Student: Which surface does this nanobody cover on its target, a YCII-related domain-containing protein from an Actinomycetes bacterium?

Target: MRDAKTVALVLRGHAWRDELTMREQAEIGGHLGLMVRLSREGVIEAAGPFSLPDERLEGDALGFILFADADLETATQALEDDPARAAGTVAYKVLPWYR

Starting nanobody: QVQLVESGGGVVQTGDSLMLSCTVSGHTPFTHLKGWFRQTPRKQREFVAAILPYGDGTIYGNSVKGRFTVSRDNAKNMVYLRMNSLKPEDTAVYFCAVIRLGLGPIESESAVAYWGQGTQVTVSS

The predicted pose of the binder on its target:
Amino acid sequence: MRDAKTVALVLRGHAWRDELTMREQAEIGGHLGLMVRLSREGVIEAAGPFSLPDERLEGDALGFILFADADLETATQALEDDPARAAGTVAYKVLPWYR
Amino acid sequence: QVQLVESGGGVVQTGDSLMLSCTVSGHTPFTHLKGWFRQTPRKQREFVAAILPYGDGTIYGNSVKGRFTVSRDNAKNMVYLRMNSLKPEDTAVYFCAVIRLGLGPIESESAVAYWGQGTQVTVSS
């Protein structure tokens, strides 16, 4: 039986500063720290930004996260600790993905 | 193109300290960690340490935790490894590495996007 995977789109939050690069946004270091921790804990299977080689951002989404085994609720809870989410720098849209 | 150049290796005595430096030139994605692996003869490369590109997060291999410190200076494109309380078993070629985040464990050599040439550290009894 093929189950849905959980993904999260990483979106610009209400406090995102369009005049700043991604590396200059508030709490981006905390966001990366969370991604490393979740990856090492096996919560995240893959993650990455949608950026051009010169780090320019194209489109509405900043990146995505593929969860290893979490359902929508568990994935949402795992992302609640993101300092960048708390600061309003990023927002998440957590979705089922049927392969 | 990305180039990694290590320096600071040499021959030291048990108990000594040594600092390795690595210049990372060229464009690397802002999500990639920088760090160090080491290799002894007849063994696979072993993860030593890595540092987040931003913030204060560091990761250490179990055999070096408490003795080694990884750090960076982003303005100079440098990553450092300070090695204290060196032991003969720390003898190895030390490689600077740029490590991908988001596809498998960062501790695996398969996560490494770019390798330096390596610098020899030899710890005498």
């Amino acid at each position: 039986m093929r189950d849905a995977k959980t993904v999260a789109l990483v979106l610009r939050g209400h406090a995102w500063r369009d005049e700043l690069t991604m590396r200059e946004q508030a709490e981006i270091g905390g966001h990366l720290g969370l991604m490393v921790r979740l990856s090492r804990e096996g919560v995240i299977e893959a993650a990455g930004p949608f950026s051009l080689p010169d780090e320019r951002l194209e489109g509405d989404a900043l990146g995505f996260i593929l969860f290893a085994d979490a359902d929508l609720e568990t994935a949402t809870q795992a992302l609640e600790d993101d300092p960048a989410r708390a600061a309003g720098t990023v927002a998440y849209k957590v979705l089922p993905w049927y392969r | 193109q990305v180039q990694l150049v290590e320096s600071g290796g040499g021959v030291v005595q048990t108990g000594d300290s040594l600092m390795l430096s690595c210049t990372v030139s060229g464009h690397t994605p802002f999500t990639h960690l920088k760090g160090w692996f080491r290799q002894t003869p007849r063994k696979q490369r072993e993860f030593v340490a890595a540092i987040l590109p931003y913030g204060d997060g560091t990761i250490y291999g179990n055999s070096v935790k408490g003795r080694f410190t990884v750090s960076r200076d982003n303005a100079k494109n440098m990553v450092y490894l300070r090695m204290n309380s060196l032991k003969p078993e720390d003898t190895a070629v030390y490689f600077c590495a740029v490590i991908r985040l988001g596809l498998g464990p960062i501790e695996s050599e398969s996560a490494v996007a770019y390798w330096g040439q390596g610098t020899q550290v030899t710890v005498s009894s």

Tutor: It covers a helical face bearing target Leu32, Met35 and Val36, flanked by Arg23 and Arg40, plus a neighbouring strand and loop. Every structure and binding outcome here is computed, not measured.

Student: What do the binder mutations Phe30Val and Gly104His do?

Tutor: The modelled interaction gets weaker. Phe30, in binding loop CDR1, originally lies against target Met22, Leu32, Pro49 and Glu55, while CDR3's Gly104 only grazes the surface. The variant cannot be placed reliably, so its contacts are unknown.

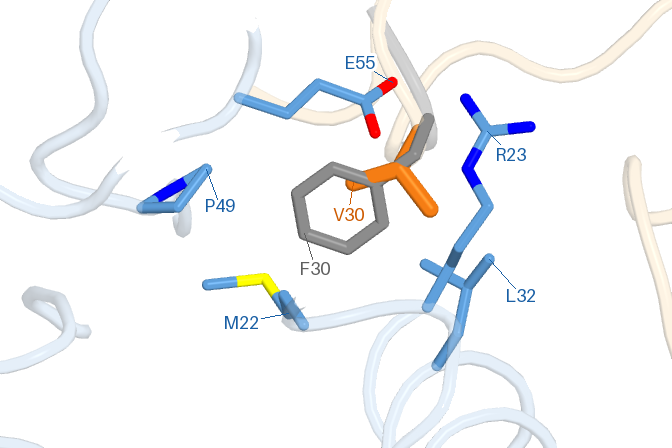
Phe30Val near target Met22, Leu32 and Pro49, with the old side chain gray, the new orange and the target blue. Throughout, dashed lines are the polar contacts of just the one model drawn; some don't hold up in repeat predictions, and the text doesn't count them.

Student: And Phe30Asn with Ile59Gln?

Tutor: That is predicted to be strongly deleterious. Both become polar, plausibly sacrificing hydrophobic packing, including that of CDR2's Ile59 on target Val36 and Arg40. No dependable pose emerges.

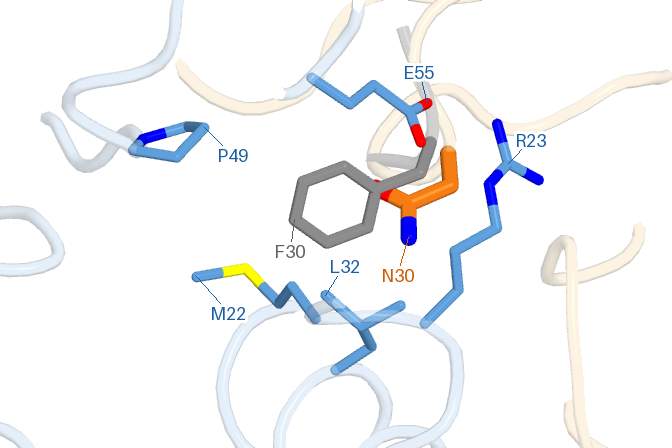
Phe30Asn overlaid on the earlier pose, near target Met22 and Leu32.

Student: What about Phe30Val with Glu107Ile?

Tutor: The modelled interaction gets much weaker. Besides the ring, this removes the CDR3 charge that pairs with target Arg40. That may add to the damage, though the placement is uncertain.

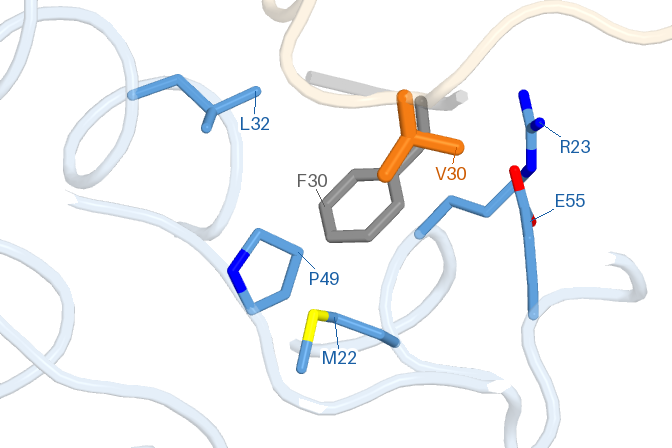
Phe30Val overlaid on the earlier pose, near target Leu32 and Pro49.

Student: Leu101Lys alone?

Tutor: It is predicted to be highly deleterious. CDR3's Leu101 rests on target Met35 and Val36. The variant has no clear pose, but that greasy patch probably tolerates a charge poorly.

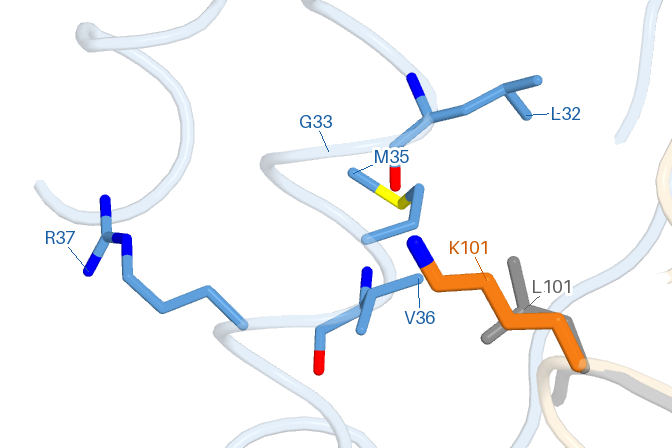
Leu101Lys overlaid on the earlier pose, near target Met35 and Val36.

Student: How do His27Met and Gly102Trp fare?

Tutor: They weaken the modelled interaction. In the starting design, His27 hydrogen-bonds to target Pro53's backbone, and Gly102 pairs backbone to backbone with target Ala47. Either bond could suffer, but the new geometry is unresolved.

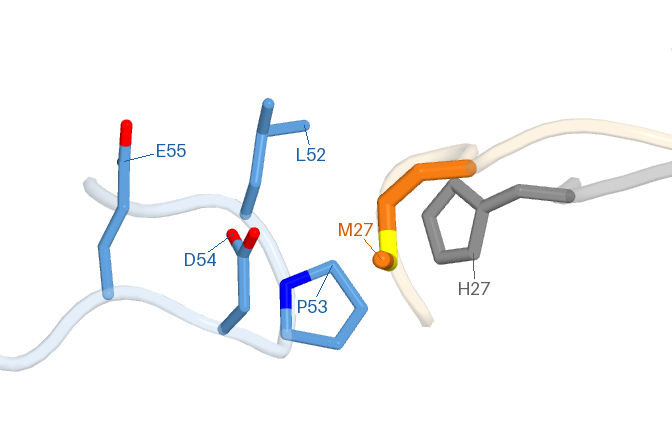
His27Met near target Pro53 and Glu55.

Student: What happens with Tyr54Leu?

Tutor: The modelled interaction gets stronger. This CDR2 position trades a hydrogen bond with target Arg23 for packing on target Ile28 and Gly29, where a smaller nonpolar side chain may fit better. Binder Thr31 and Ile106 also gain contacts. This becomes the template, the design that subsequent mutations build on.

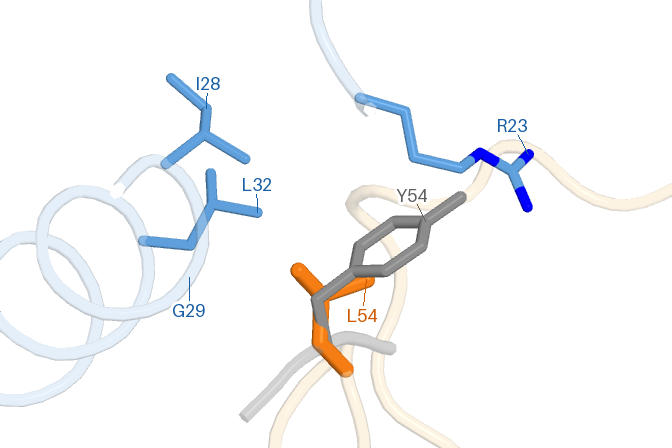
Tyr54Leu near target Arg23, Ile28 and Gly29.

Student: And Leu101Ser with Glu107Met?

Tutor: This round is predicted to be very deleterious. It removes both the leucine covering the target helix and the charge facing target Arg40. No trustworthy pose results, and the two effects cannot be separated.

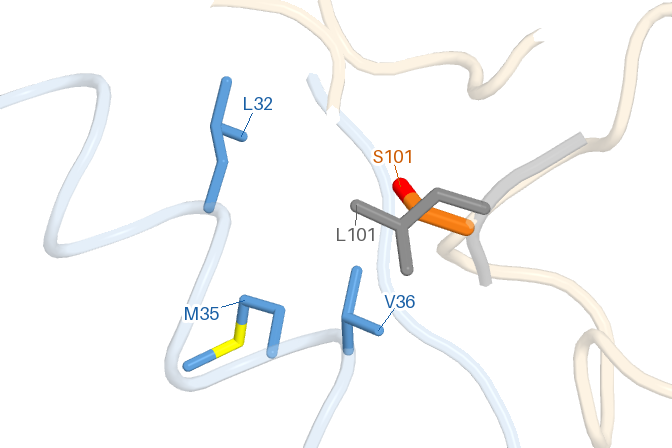
Leu101Ser near target Leu32, Met35 and Val36.

Student: Pro53Arg with Asp56Ser?

Tutor: The modelled interaction becomes far weaker. Binder Pro53 sits on target Leu32, while Asp56 merely brushes target Gly29 and Gly30. A long, charged arginine may suit that spot badly, though no reliable structure shows this.

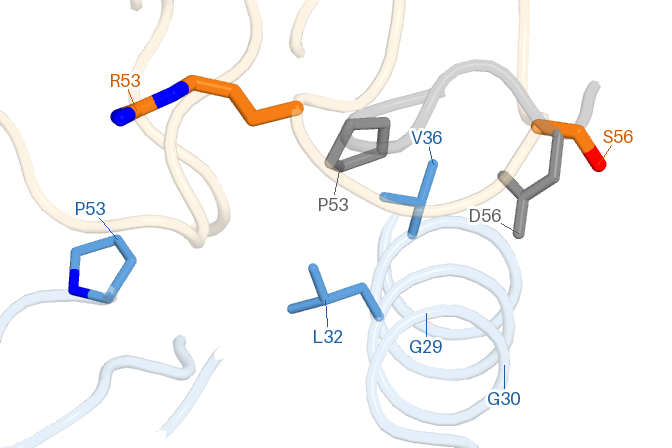
Pro53Arg and Asp56Ser near target Gly29, Gly30 and Leu32.

Student: What about Pro53Val with Leu54Asp?

Tutor: The pair is predicted to be neutral, so the template stays. Val53 lets go of target Leu32, which binder Leu52 picks up. Asp54 exchanges packing on target Ile28 and Gly29 for a salt bridge with target Arg23. Gains and losses apparently balance.

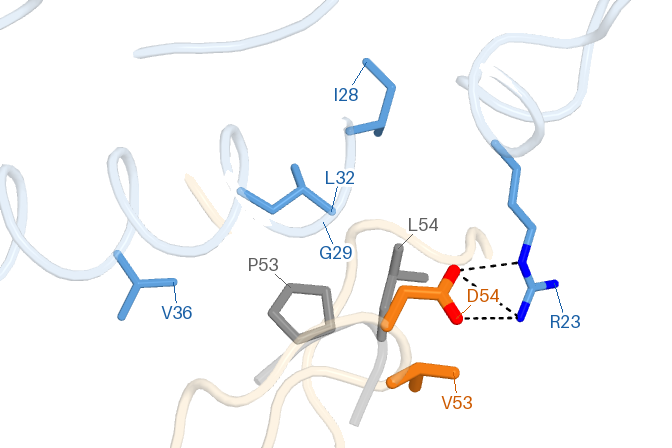
Pro53Val and Leu54Asp near target Arg23, Ile28 and Leu32.

Student: Phe30Ile with Gly102Arg?

Tutor: Together they are predicted to be deleterious. Ile30 keeps target Met22, Arg23 and Leu32 but loses Glu55. Arg102's backbone bonds to target Ser39 instead of Ala47, suggesting that CDR3 shifts off the strand.

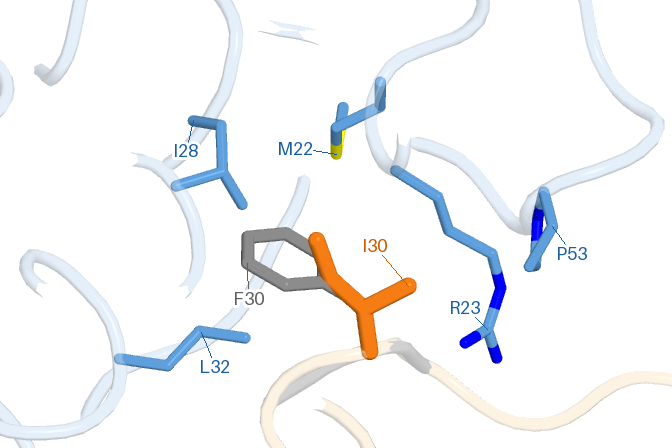
Phe30Ile near target Met22 and Leu32, with the old binder overlaid on the new pose.

Student: What comes of Thr28Val with Leu101Phe?

Tutor: They are predicted to be beneficial, and both enter the template. Position 28, previously without a stable contact, gains a backbone hydrogen bond to target Arg23. Phe101 keeps target Met35 and Val36 and adds Ser39 and Ala47. The ring plausibly covers the patch more fully, but either mutation could be responsible.

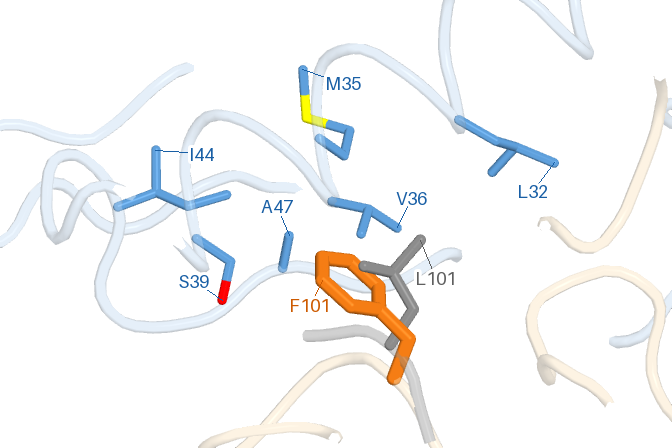
Leu101Phe near target Met35, Val36, Ser39 and Ala47.

Student: And Pro29Gly with Ile59Lys?

Tutor: The modelled interaction weakens sharply. Pro29 hardly meets the target, but glycine may loosen CDR1. Ile59 leans on target Arg40, which could repel lysine. Both ideas are inferences, as the variant has no settled pose.

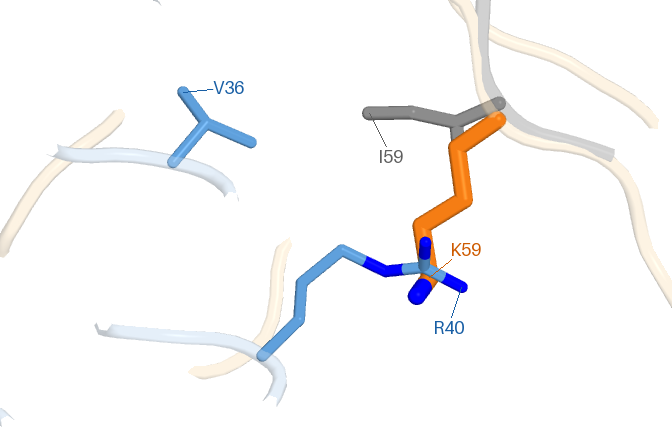
Ile59Lys overlaid on the earlier pose, near target Val36 and Arg40.

Student: Leu52Pro by itself?

Tutor: That mutation is predicted to be deleterious. Binder Leu52 touches target Val36, whereas proline makes no lasting contact and may distort CDR2. Binder Leu33 regains contact with that valine, apparently without compensating.

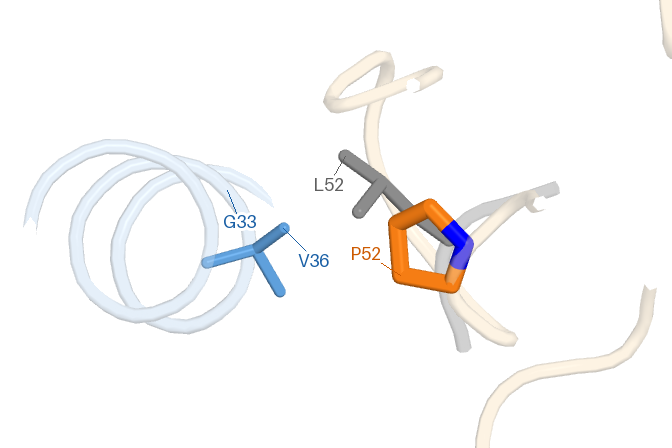
Leu52Pro near target Gly33 and Val36.

Student: How about Pro53Val with Gly57Glu?

Tutor: The modelled interaction strengthens, and the template takes both. Val53 gives up target Leu32, which binder Leu52 again covers. Where glycine has no regular partner, Glu57 lies along target Gly33, Val36 and Arg37, forming a salt bridge with the arginine. That is a likely contributor, although no round isolates it.

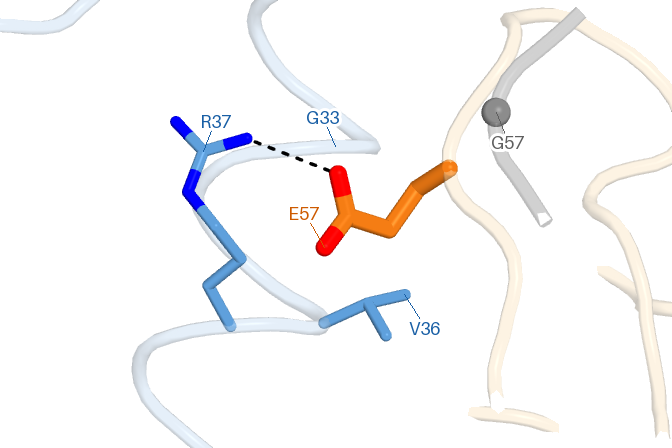
Gly57Glu near target Gly33, Val36 and Arg37.

Student: Leu54Asn with Glu57Ile?

Tutor: A much weaker modelled interaction results. Asn54 replaces packing on target Arg23, Ile28 and Leu32 with a hydrogen bond to that arginine's backbone. Ile57 retains only target Gly33, losing the salt bridge. One polar bond seems poor compensation.

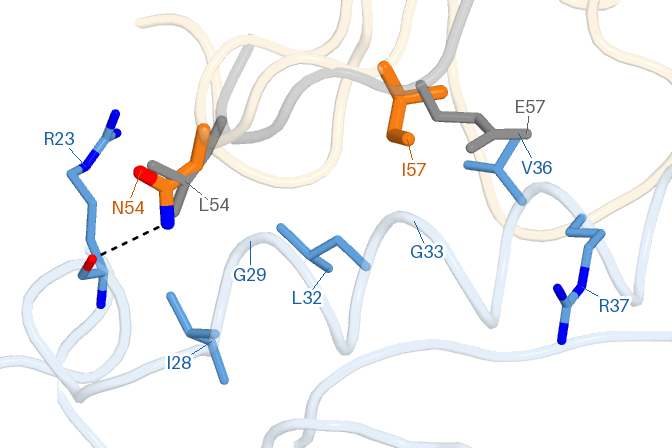
Leu54Asn and Glu57Ile near target Arg23, Gly33 and Arg37.

Student: What does Lys34Met do?

Tutor: It is predicted to be neutral and is not kept. Neither side chain at this CDR1 position steadily touches the target, which fits the result.

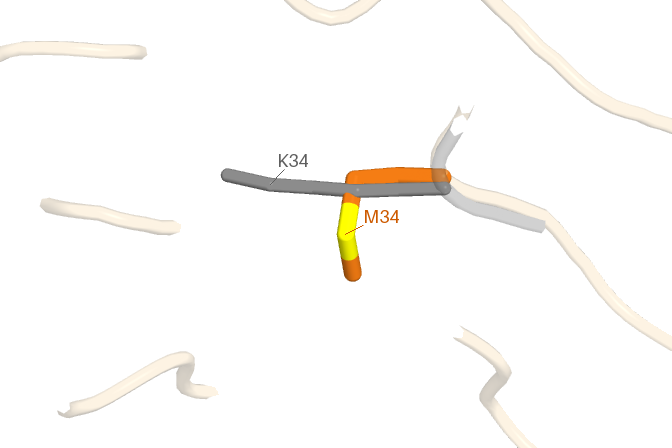
Lys34Met, with no target residue close enough to draw.

Student: And Gly102Leu with Gly104Arg?

Tutor: The modelled interaction gets weaker. Leu102 touches target Gly48 but loses the backbone bond to target Ala47, perhaps because a side chain obstructs close approach. Position 104 goes from skimming target Glu45 to having no stable partner.

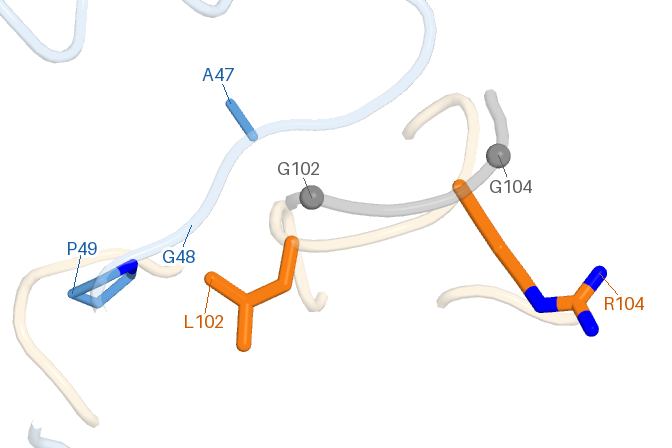
Gly102Leu and Gly104Arg near target Ala47, Gly48 and Pro49.

Student: Phe30Ile with Gly102Leu?

Tutor: This pair is predicted to be strongly deleterious. Ile30 keeps most of the ring's partners but loses target Ile28, and Leu102 touches target Ala47 without the hydrogen bond. These modest changes only partly explain so large a drop.

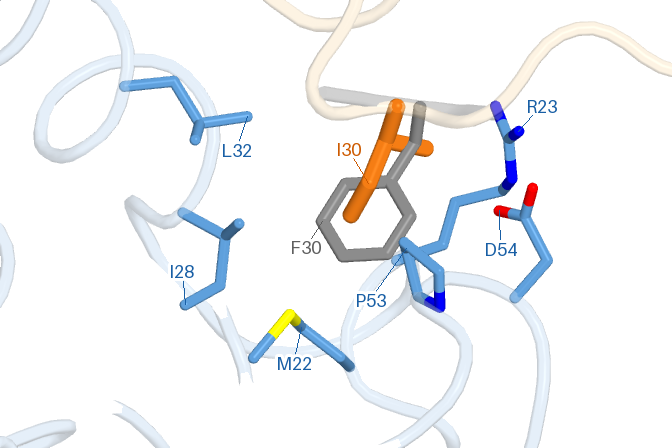
Phe30Ile near target Met22, Ile28 and Leu32.

Student: Which design is best overall?

Tutor: The template carrying Thr28Val, Pro53Val, Tyr54Leu, Gly57Glu and Leu101Phe, whose modelled interaction is far stronger than the starting design's, with a confidently predicted interface.

Its sequence: QVQLVESGGGVVQTGDSLMLSCTVSGHVPFTHLKGWFRQTPRKQREFVAAILVLGDETIYGNSVKGRFTVSRDNAKNMVYLRMNSLKPEDTAVYFCAVIRFGLGPIESESAVAYWGQGTQVTVSS

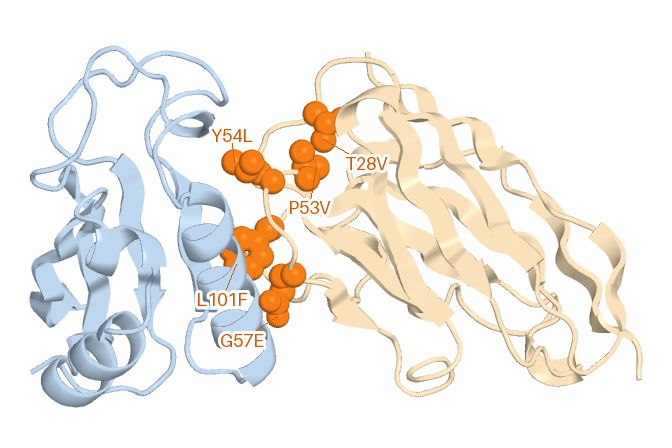
The final complex, target pale blue and binder pale orange, with side chains that differ from the start as orange spheres.

Student: So what does this target want from a binder?

Tutor: The predictions favor hydrophobic cover for its helices: Phe30 and Leu54 around target Ile28 and Leu32, Leu52 and Ile59 by target Val36, and Phe101 over target Met35 and Val36. They also favor acidic Glu57 and Glu107 opposite target Arg37 and Arg40, and a glycine at 102 bonding to target Ala47's backbone.

They disfavor lysine at binder position 101 and proline at 52. Judging only from paired mutations, they also discourage shrinking Phe30, adding bulk at 102, removing either glutamate, or placing positive charge at 53 or 59.